# Minibinder design against a HicB family protein

The target is a predicted nuclease of the RNase H fold, HicB family, from Lachnospiraceae, possibly a single domain of it: MSNKIAYPVVLTPDECGYLVYVPAFNIDTSGENMADAMEMARDAIGIIGIEYQDQGIELPSVDSGKIVTEKDDIVTYVDIDFDTYRLKCDNKKVRKNVTIPYYLNVKAEKLGLNFSRILEEALLAKVGY

The starting minibinder has 88 residues: MDEEEREERRRRRLFKRALRAFENYLFLYRRGGFSERILELLLKMLARFVKRIRNEDERRRLIEQIKNFFESFGADDLFDRFLRFYRQ

Co-folded model of the target and the binder:
Amino acid sequence: MSNKIAYPVVLTPDECGYLVYVPAFNIDTSGENMADAMEMARDAIGIIGIEYQDQGIELPSVDSGKIVTEKDDIVTYVDIDFDTYRLKCDNKKVRKNVTIPYYLNVKAEKLGLNFSRILEEALLAKVGY
Amino acid sequence: MDEEEREERRRRRLFKRALRAFENYLFLYRRGGFSERILELLLKMLARFVKRIRNEDERRRLIEQIKNFFESFGADDLFDRFLRFYRQ
Repeated sequence: MSNKIAYPVVLTPDECGYLVYVPAFNIDTSGENMADAMEMARDAIGIIGIEYQDQGIELPSVDSGKIVTEKDDIVTYVDIDFDTYRLKCDNKKVRKNVTIPYYLNVKAEKLGLNFSRILEEALLAKVGY
Repeated sequence: MDEEEREERRRRRLFKRALRAFENYLFLYRRGGFSERILELLLKMLARFVKRIRNEDERRRLIEQIKNFFESFGADDLFDRFLRFYRQ
């Protein structure tokens, strides 16, 4: 079964559409209309959420307590399946934390080696490229 | 307070929130640098916010604030990337 999570989103209408606030992630964005605003919110949640997962940071709780609103604010919810969202973000680089022996680090830095490029080449060789 | 002053005050508040969002992801940068995904989100978000502003003087002031922010971070290339999103 897919793991959809729904996060609250505050939409504030203005002269150009909507300003968007996602309390759980403390992020702001905007949209030209409500559909665009909800899509922008989903993208913000998705990109930040998969980065949290990649770094081992726990996703924010969906239960953020009382949501502070102003006049004309609209509170809605945006669902997301992070596994599906990752598939949409194909060809994106990922960050991995690694440890290497101290003597290799010293020698590699003296040679000015690009650690990321060397790792990519090694992985390509392993997967058959 | 008239409607225009109220809207300007709201826009200033929301711009500050957008910059706070950028600062919130600084801890990710310090632990391993910016993810390109987060960087692109932040640049797109700022560009869309500035594009929505019809007052030319206000737009120029915000663009200058964004420029100064990236310069203080040592990231002049990020301002150039912001401009590319802004001009789309």

The target site spans strands, helices and loops. It includes nonpolar residues such as Leu19, Ile27, Met40, Ile47 and Ile48, and acidic ones such as Asp14, Glu15, Asp28, Glu51 and Glu70.

All structures and outcomes here are predictions from a structural model, unverified by experiment.

## 1. Leu14 to Asn, Gly32 to Lys

The binder bearing both mutations is predicted to outperform the starting design, which has no reliable pose. On the binder's first helix, Asn14 hydrogen bonds to target Asp28, something a leucine side chain cannot do, while Lys32 only grazes target Gln55. Neither is tested alone, and both are kept in the running best.

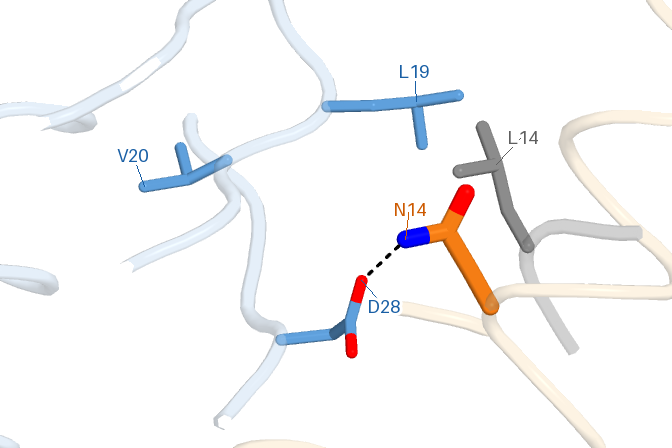
Leu14 to Asn near target Leu19, Val20 and Asp28, with the old side chain gray, the new one orange and target residues blue. The close-ups each come from a single predicted structure, whose polar contacts are dashed; only those that persist from model to model count as bonds in the text.

## 2. Arg17 to Gln, Leu41 to Glu

Swapping in Gln17 and Glu41 is expected to leave a far weaker binder, with no convincing pose. Binder Arg17 had formed a salt bridge with target Asp28, and Leu41 had rested on target Ala44, Ile47 and Ile48. Losing the charge pair, placing an acid on a nonpolar patch, or both could be responsible.

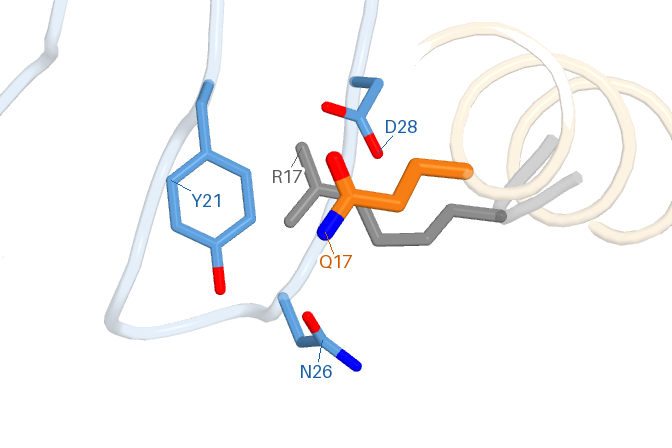
Arg17 to Gln, with target Tyr21, Asn26 and Asp28.

## 3. Ala18 to Gln, Tyr25 to Gln

With both glutamines, the binder is modelled to engage the target far more tightly than the running best does. Binder Gln18 lies against target Asp28, where alanine had no stable contact. Binder Gln25 meets target Ile27, whereas tyrosine only brushed target Ile48 and Tyr52.

The pose shifts, so that binder Arg10 and Arg11 gain salt bridges to target Glu15 while binder Arg13 and Arg54 lose theirs. The benefit may come from this reseating as a whole. Both mutations carry forward.

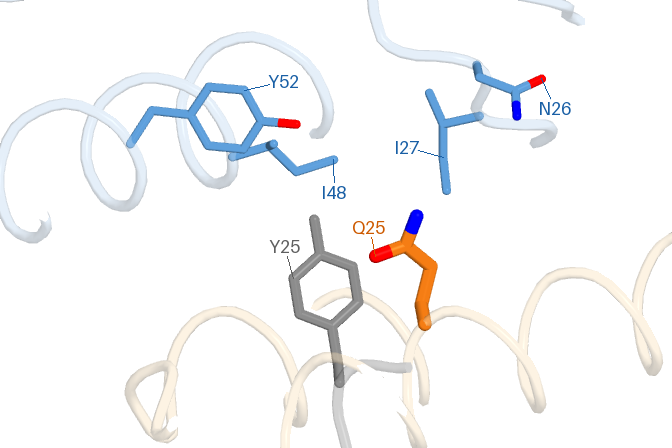
Tyr25 to Gln, with target Asn26, Ile27, Ile48 and Tyr52.

## 4. Ser35 to Ala

Under Ser35 to Ala, predicted affinity moves sharply downward, and no dependable pose remains. This binder loop serine had hydrogen bonded to target Glu51 through both backbone and side chain. Alanine lacks only the hydroxyl, suggesting that this group helps anchor the loop.

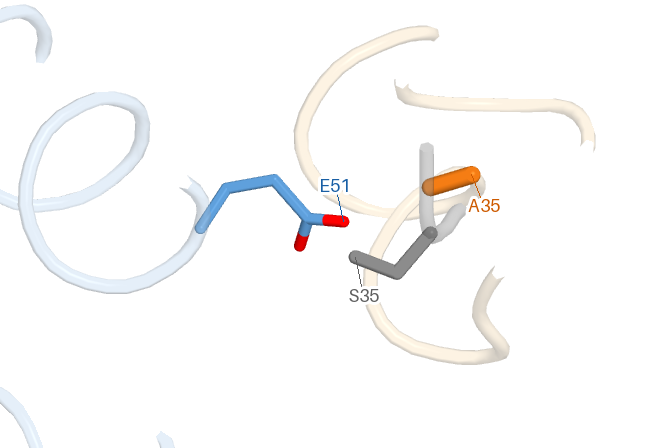
Ser35 to Ala, with target Glu51.

## 5. Arg37 to Tyr

Bearing Tyr37, the binder is predicted to bind much less strongly. Arg37, on its second helix, had touched target Ile50 and formed salt bridges with target Glu51 and Asp54. The tyrosine instead meets target Lys88, Leu124 and Tyr129 in a different pose, perhaps because a neutral ring cannot replace those bridges.

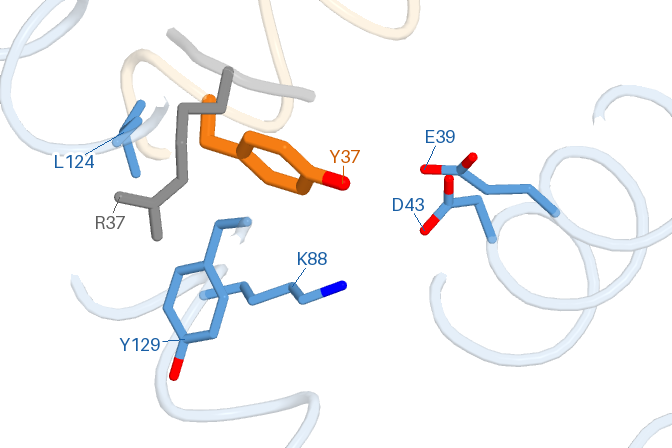
Arg37 to Tyr, with the old binder overlaid on the new pose near target Lys88, Leu124 and Tyr129.

## 6. Ser35 to Lys

With Ser35 to Lys, the modelled association seems to deteriorate greatly, and the pose becomes uncertain. Lysine could in principle pair with target Glu51, but a long, charged chain appears no substitute for serine's short-range hydrogen bonds.

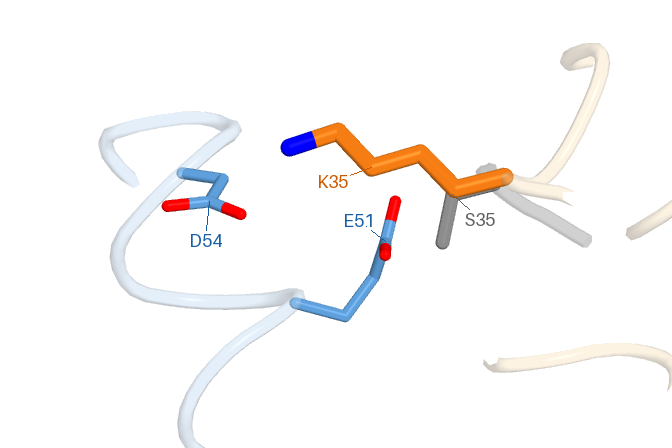
Ser35 to Lys, overlaid on the earlier pose beside target Glu51 and Asp54.

## 7. Phe34 to Trp, Ser35 to Pro

The binder bearing this pair is predicted to underperform the running best by a wide margin. Binder Phe34 had nestled against target Glu51, Tyr52, Gln55 and Ile57. In the shifted pose, tryptophan finds no lasting partner and proline sits against target Asn91. Proline has neither a hydroxyl nor a backbone NH to offer target Glu51, a plausible cause, though tryptophan may contribute.

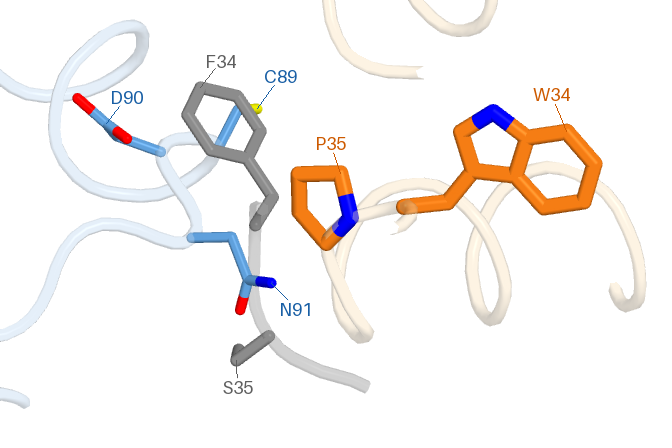
Phe34 to Trp and Ser35 to Pro, with the old binder overlaid on the new pose near target Cys89, Asp90 and Asn91.

## 8. Met45 to Arg

Swapping in Arg45 is expected to give a much weaker binder, without a settled pose. Binder Met45 had packed against target Ile27, Thr29 and Met40, a largely nonpolar surface that probably accommodates a charge poorly.

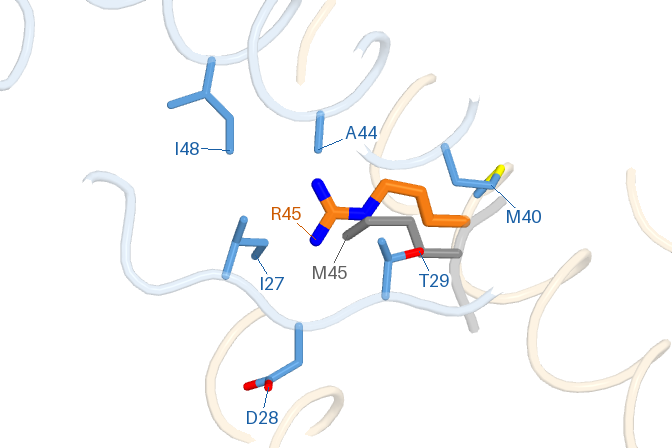
Met45 to Arg, overlaid on the earlier pose near target Ile27, Thr29 and Met40.

## 9. Met45 to Trp

The binder bearing Trp45 is modelled to engage far less tightly than the running best does, again with no reliable pose. Hydrophobicity alone therefore seems insufficient: slim, flexible methionine may fit where a broad, rigid ring cannot.

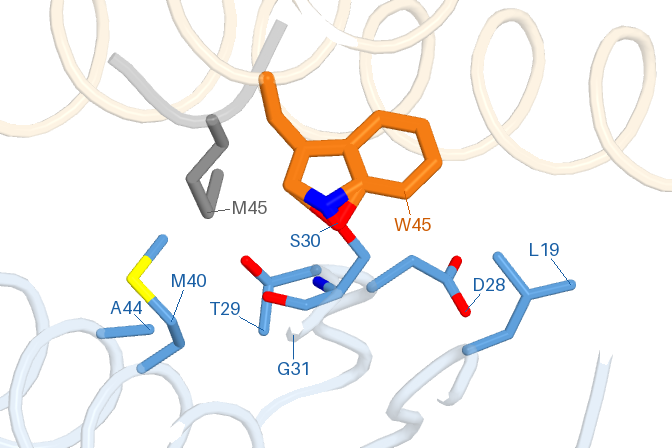
Met45 to Trp, with target Leu19, Thr29, Met40 and Ala44.

## 10. Lys44 to Arg

Under Lys44 to Arg, computed affinity moves upward. The lysine's salt bridge to target Asp43 disappears, the arginine only skims target Ile47, and binder Met45 loses its contact with target Met40. These contacts do not explain the gain. The mutation is kept.

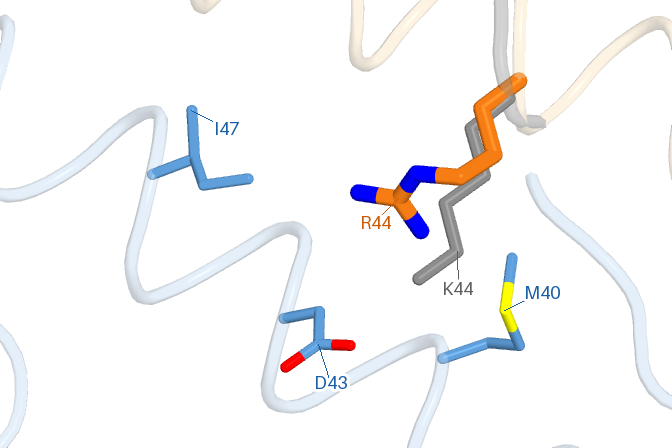
Lys44 to Arg, with target Met40, Asp43 and Ile47.

## 11. Glu7 to Lys

Bearing Lys7, the binder is predicted to bind more strongly. Binder Glu7 had sat near target Glu15, and lysine makes no stable contact, so relief of charge repulsion is a likely reason. Among other rearrangements, binder Arg6 gains a salt bridge to target Asp72 and binder Arg10 a hydrogen bond to target Thr12, while binder Phe34 leaves target Glu51. Lys7 joins the running best.

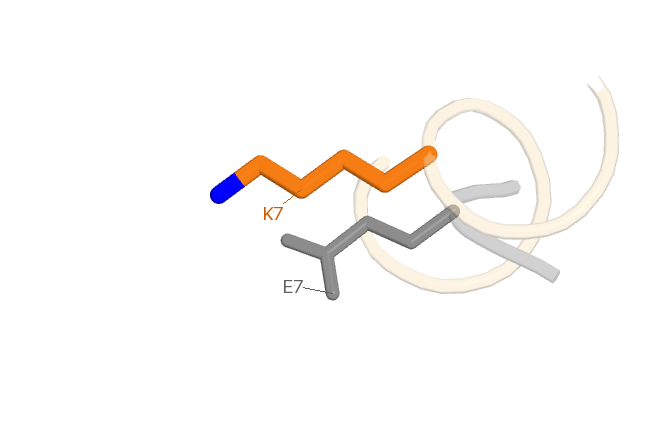
Glu7 to Lys, with the old binder overlaid on the new pose and no target residue near enough to draw.

## 12. Arg13 to Gln, Leu41 to Phe

With these two mutations, the predicted association seems to deteriorate. Binder Gln13 gives up a salt bridge to target Glu70, although binder Arg9 picks one up. Binder Phe41 retains target Ala44 and Ile47 but trades target Ile48 for Met40 and Asp43. Either the lost charge or the bulkier ring could be the cost.

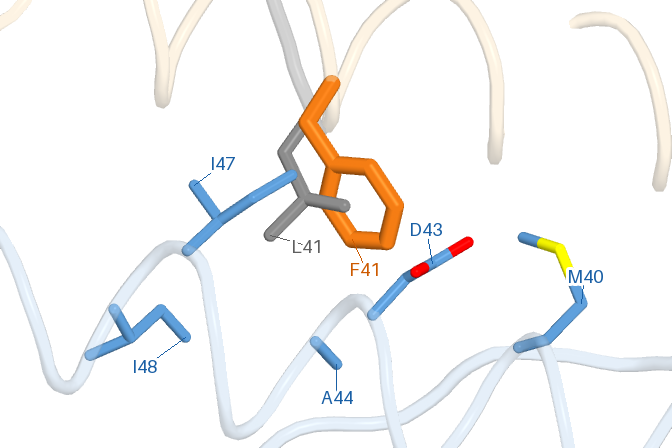
Leu41 to Phe, with target Met40, Asp43, Ala44, Ile47 and Ile48.

## 13. Arg37 to Lys, Arg48 to Tyr

The binder bearing Lys37 and Tyr48 is predicted to fall far short of the running best. Although still positive, Lys37 loses the bridges to target Glu51 and Asp54, keeping only target Ile47. Binder Arg48 had paired with target Asp36 and touched target Met40; in the shifted pose, tyrosine hydrogen bonds to target Asp14 and meets target Leu19 and Ser30. The new contacts apparently fail to repay the lost salt bridges.

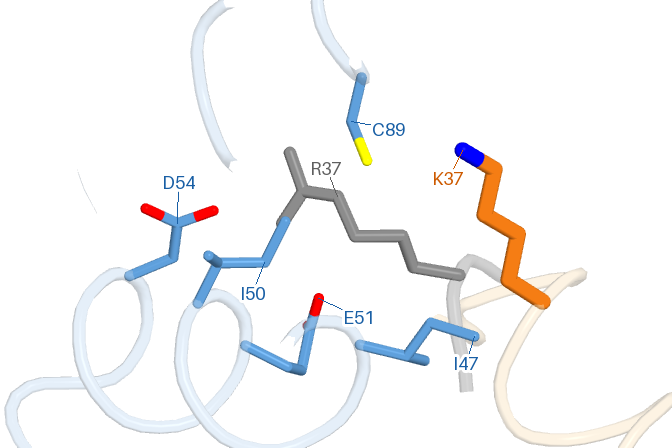
Arg37 to Lys, with target Ile47, Ile50, Glu51 and Asp54.

## 14. Arg30 to Glu, Phe34 to Met

Swapping in Glu30 and Met34 is expected to leave about as good a binder. Neither position holds a consistent target contact in the running best or the variant, which may explain the tolerance. The pair is not kept.

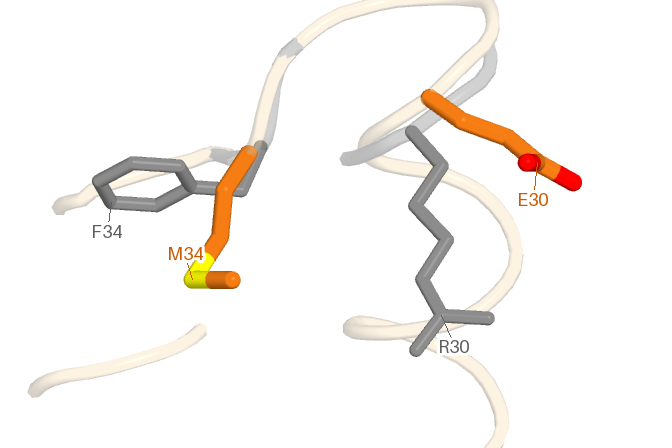
Arg30 to Glu and Phe34 to Met, with no target residue near enough to draw.

## 15. Arg54 to Lys

The binder bearing Lys54 is modelled to engage about as tightly as the running best, which stays unchanged. A hydrogen bond to the backbone of target Glu15 gives way to a glancing contact with target Cys16, suggesting that the bond contributes little.

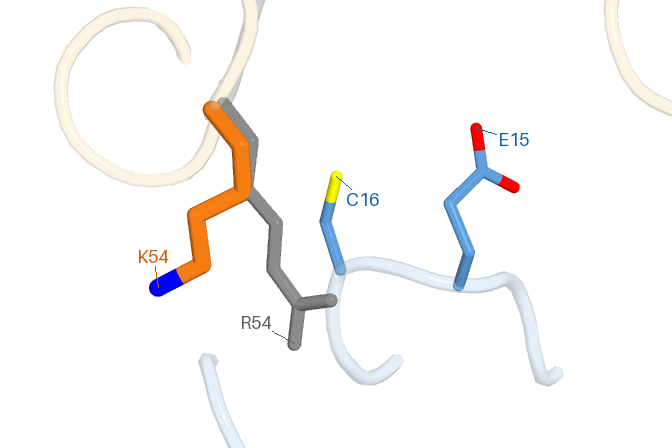
Arg54 to Lys, with target Glu15 and Cys16.

## 16. Arg17 to Phe, Arg52 to Thr

Under these mutations, computed affinity drops steeply and no trustworthy pose emerges. Binder Arg17 had bonded to target Asn26 and Asp28. Binder Arg52 had paired with target Asp14 while lying along target Cys16, Ser30 and Gly31. Neither replacement can form a salt bridge, which probably matters, though their effects cannot be separated.

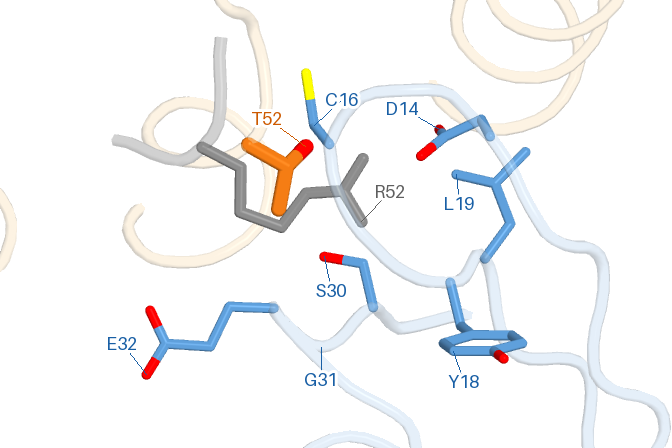
Arg52 to Thr, overlaid on the earlier pose near target Asp14, Cys16, Ser30 and Gly31.

## 17. Arg11 to Val

Bearing Val11, the binder is predicted to bind with roughly unchanged strength. The arginine had bridged to target Asp14 and touched target Leu19; valine simply rests against that aspartate. The bridge may be dispensable because binder Arg52 also pairs with it. Valine is not carried forward.

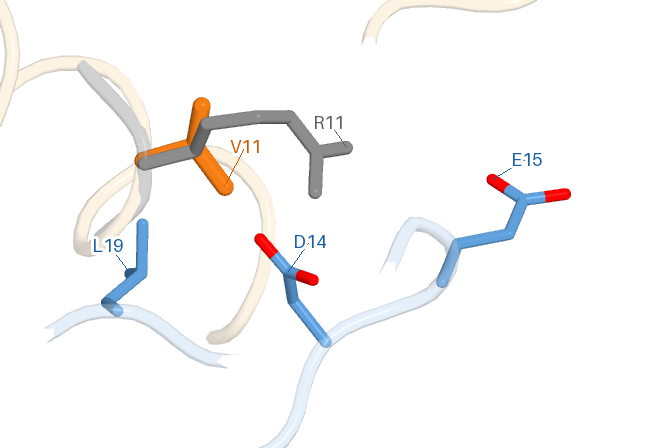
Arg11 to Val, with target Asp14, Glu15 and Leu19.

## The overall best

Design 11 is the overall best, combining Glu7 to Lys, Leu14 to Asn, Ala18 to Gln, Tyr25 to Gln, Gly32 to Lys and Lys44 to Arg. It is predicted to bind far better than the start, with a confidently modelled interface.

Its sequence is: MDEEERKERRRRRNFKRQLRAFENQLFLYRRKGFSERILELLLRMLARFVKRIRNEDERRRLIEQIKNFFESFGADDLFDRFLRFYRQ

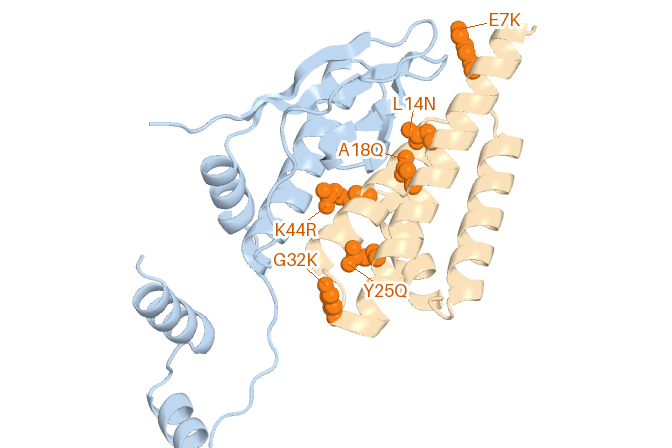
The final complex, with the target pale blue, the binder pale orange and side chains that differ from the start as orange spheres.

## What this target wants

The predictions favor a nonpolar center with medium-sized side chains: binder Ile38 and Leu41 on the target helix around Ile47 and Ile48, and binder Met45 against target Ile27, Thr29 and Met40. Beside it, they favor serine at binder position 35, hydrogen bonding to target Glu51.

Around that center, they favor arginines facing acids, with binder Arg17, Arg37, Arg48 and Arg52 meeting target Asp28, Glu51/Asp54, Asp36 and Asp14 respectively. Of these arginines, only Arg37 is tested alone. Neutral amides at binder positions 14, 18 and 25 accompany gains, always within paired mutations. Arginine is preferred to lysine at binder position 44 for unclear reasons, while positions 11, 30, 34 and 54 tolerate the mutations tried in the final design.

The predictions argue against an acid at binder position 7 near target Glu15, a charge or large ring at binder position 45 (and possibly 41), replacing binder Ser35, and stripping away the arginines that flank the center.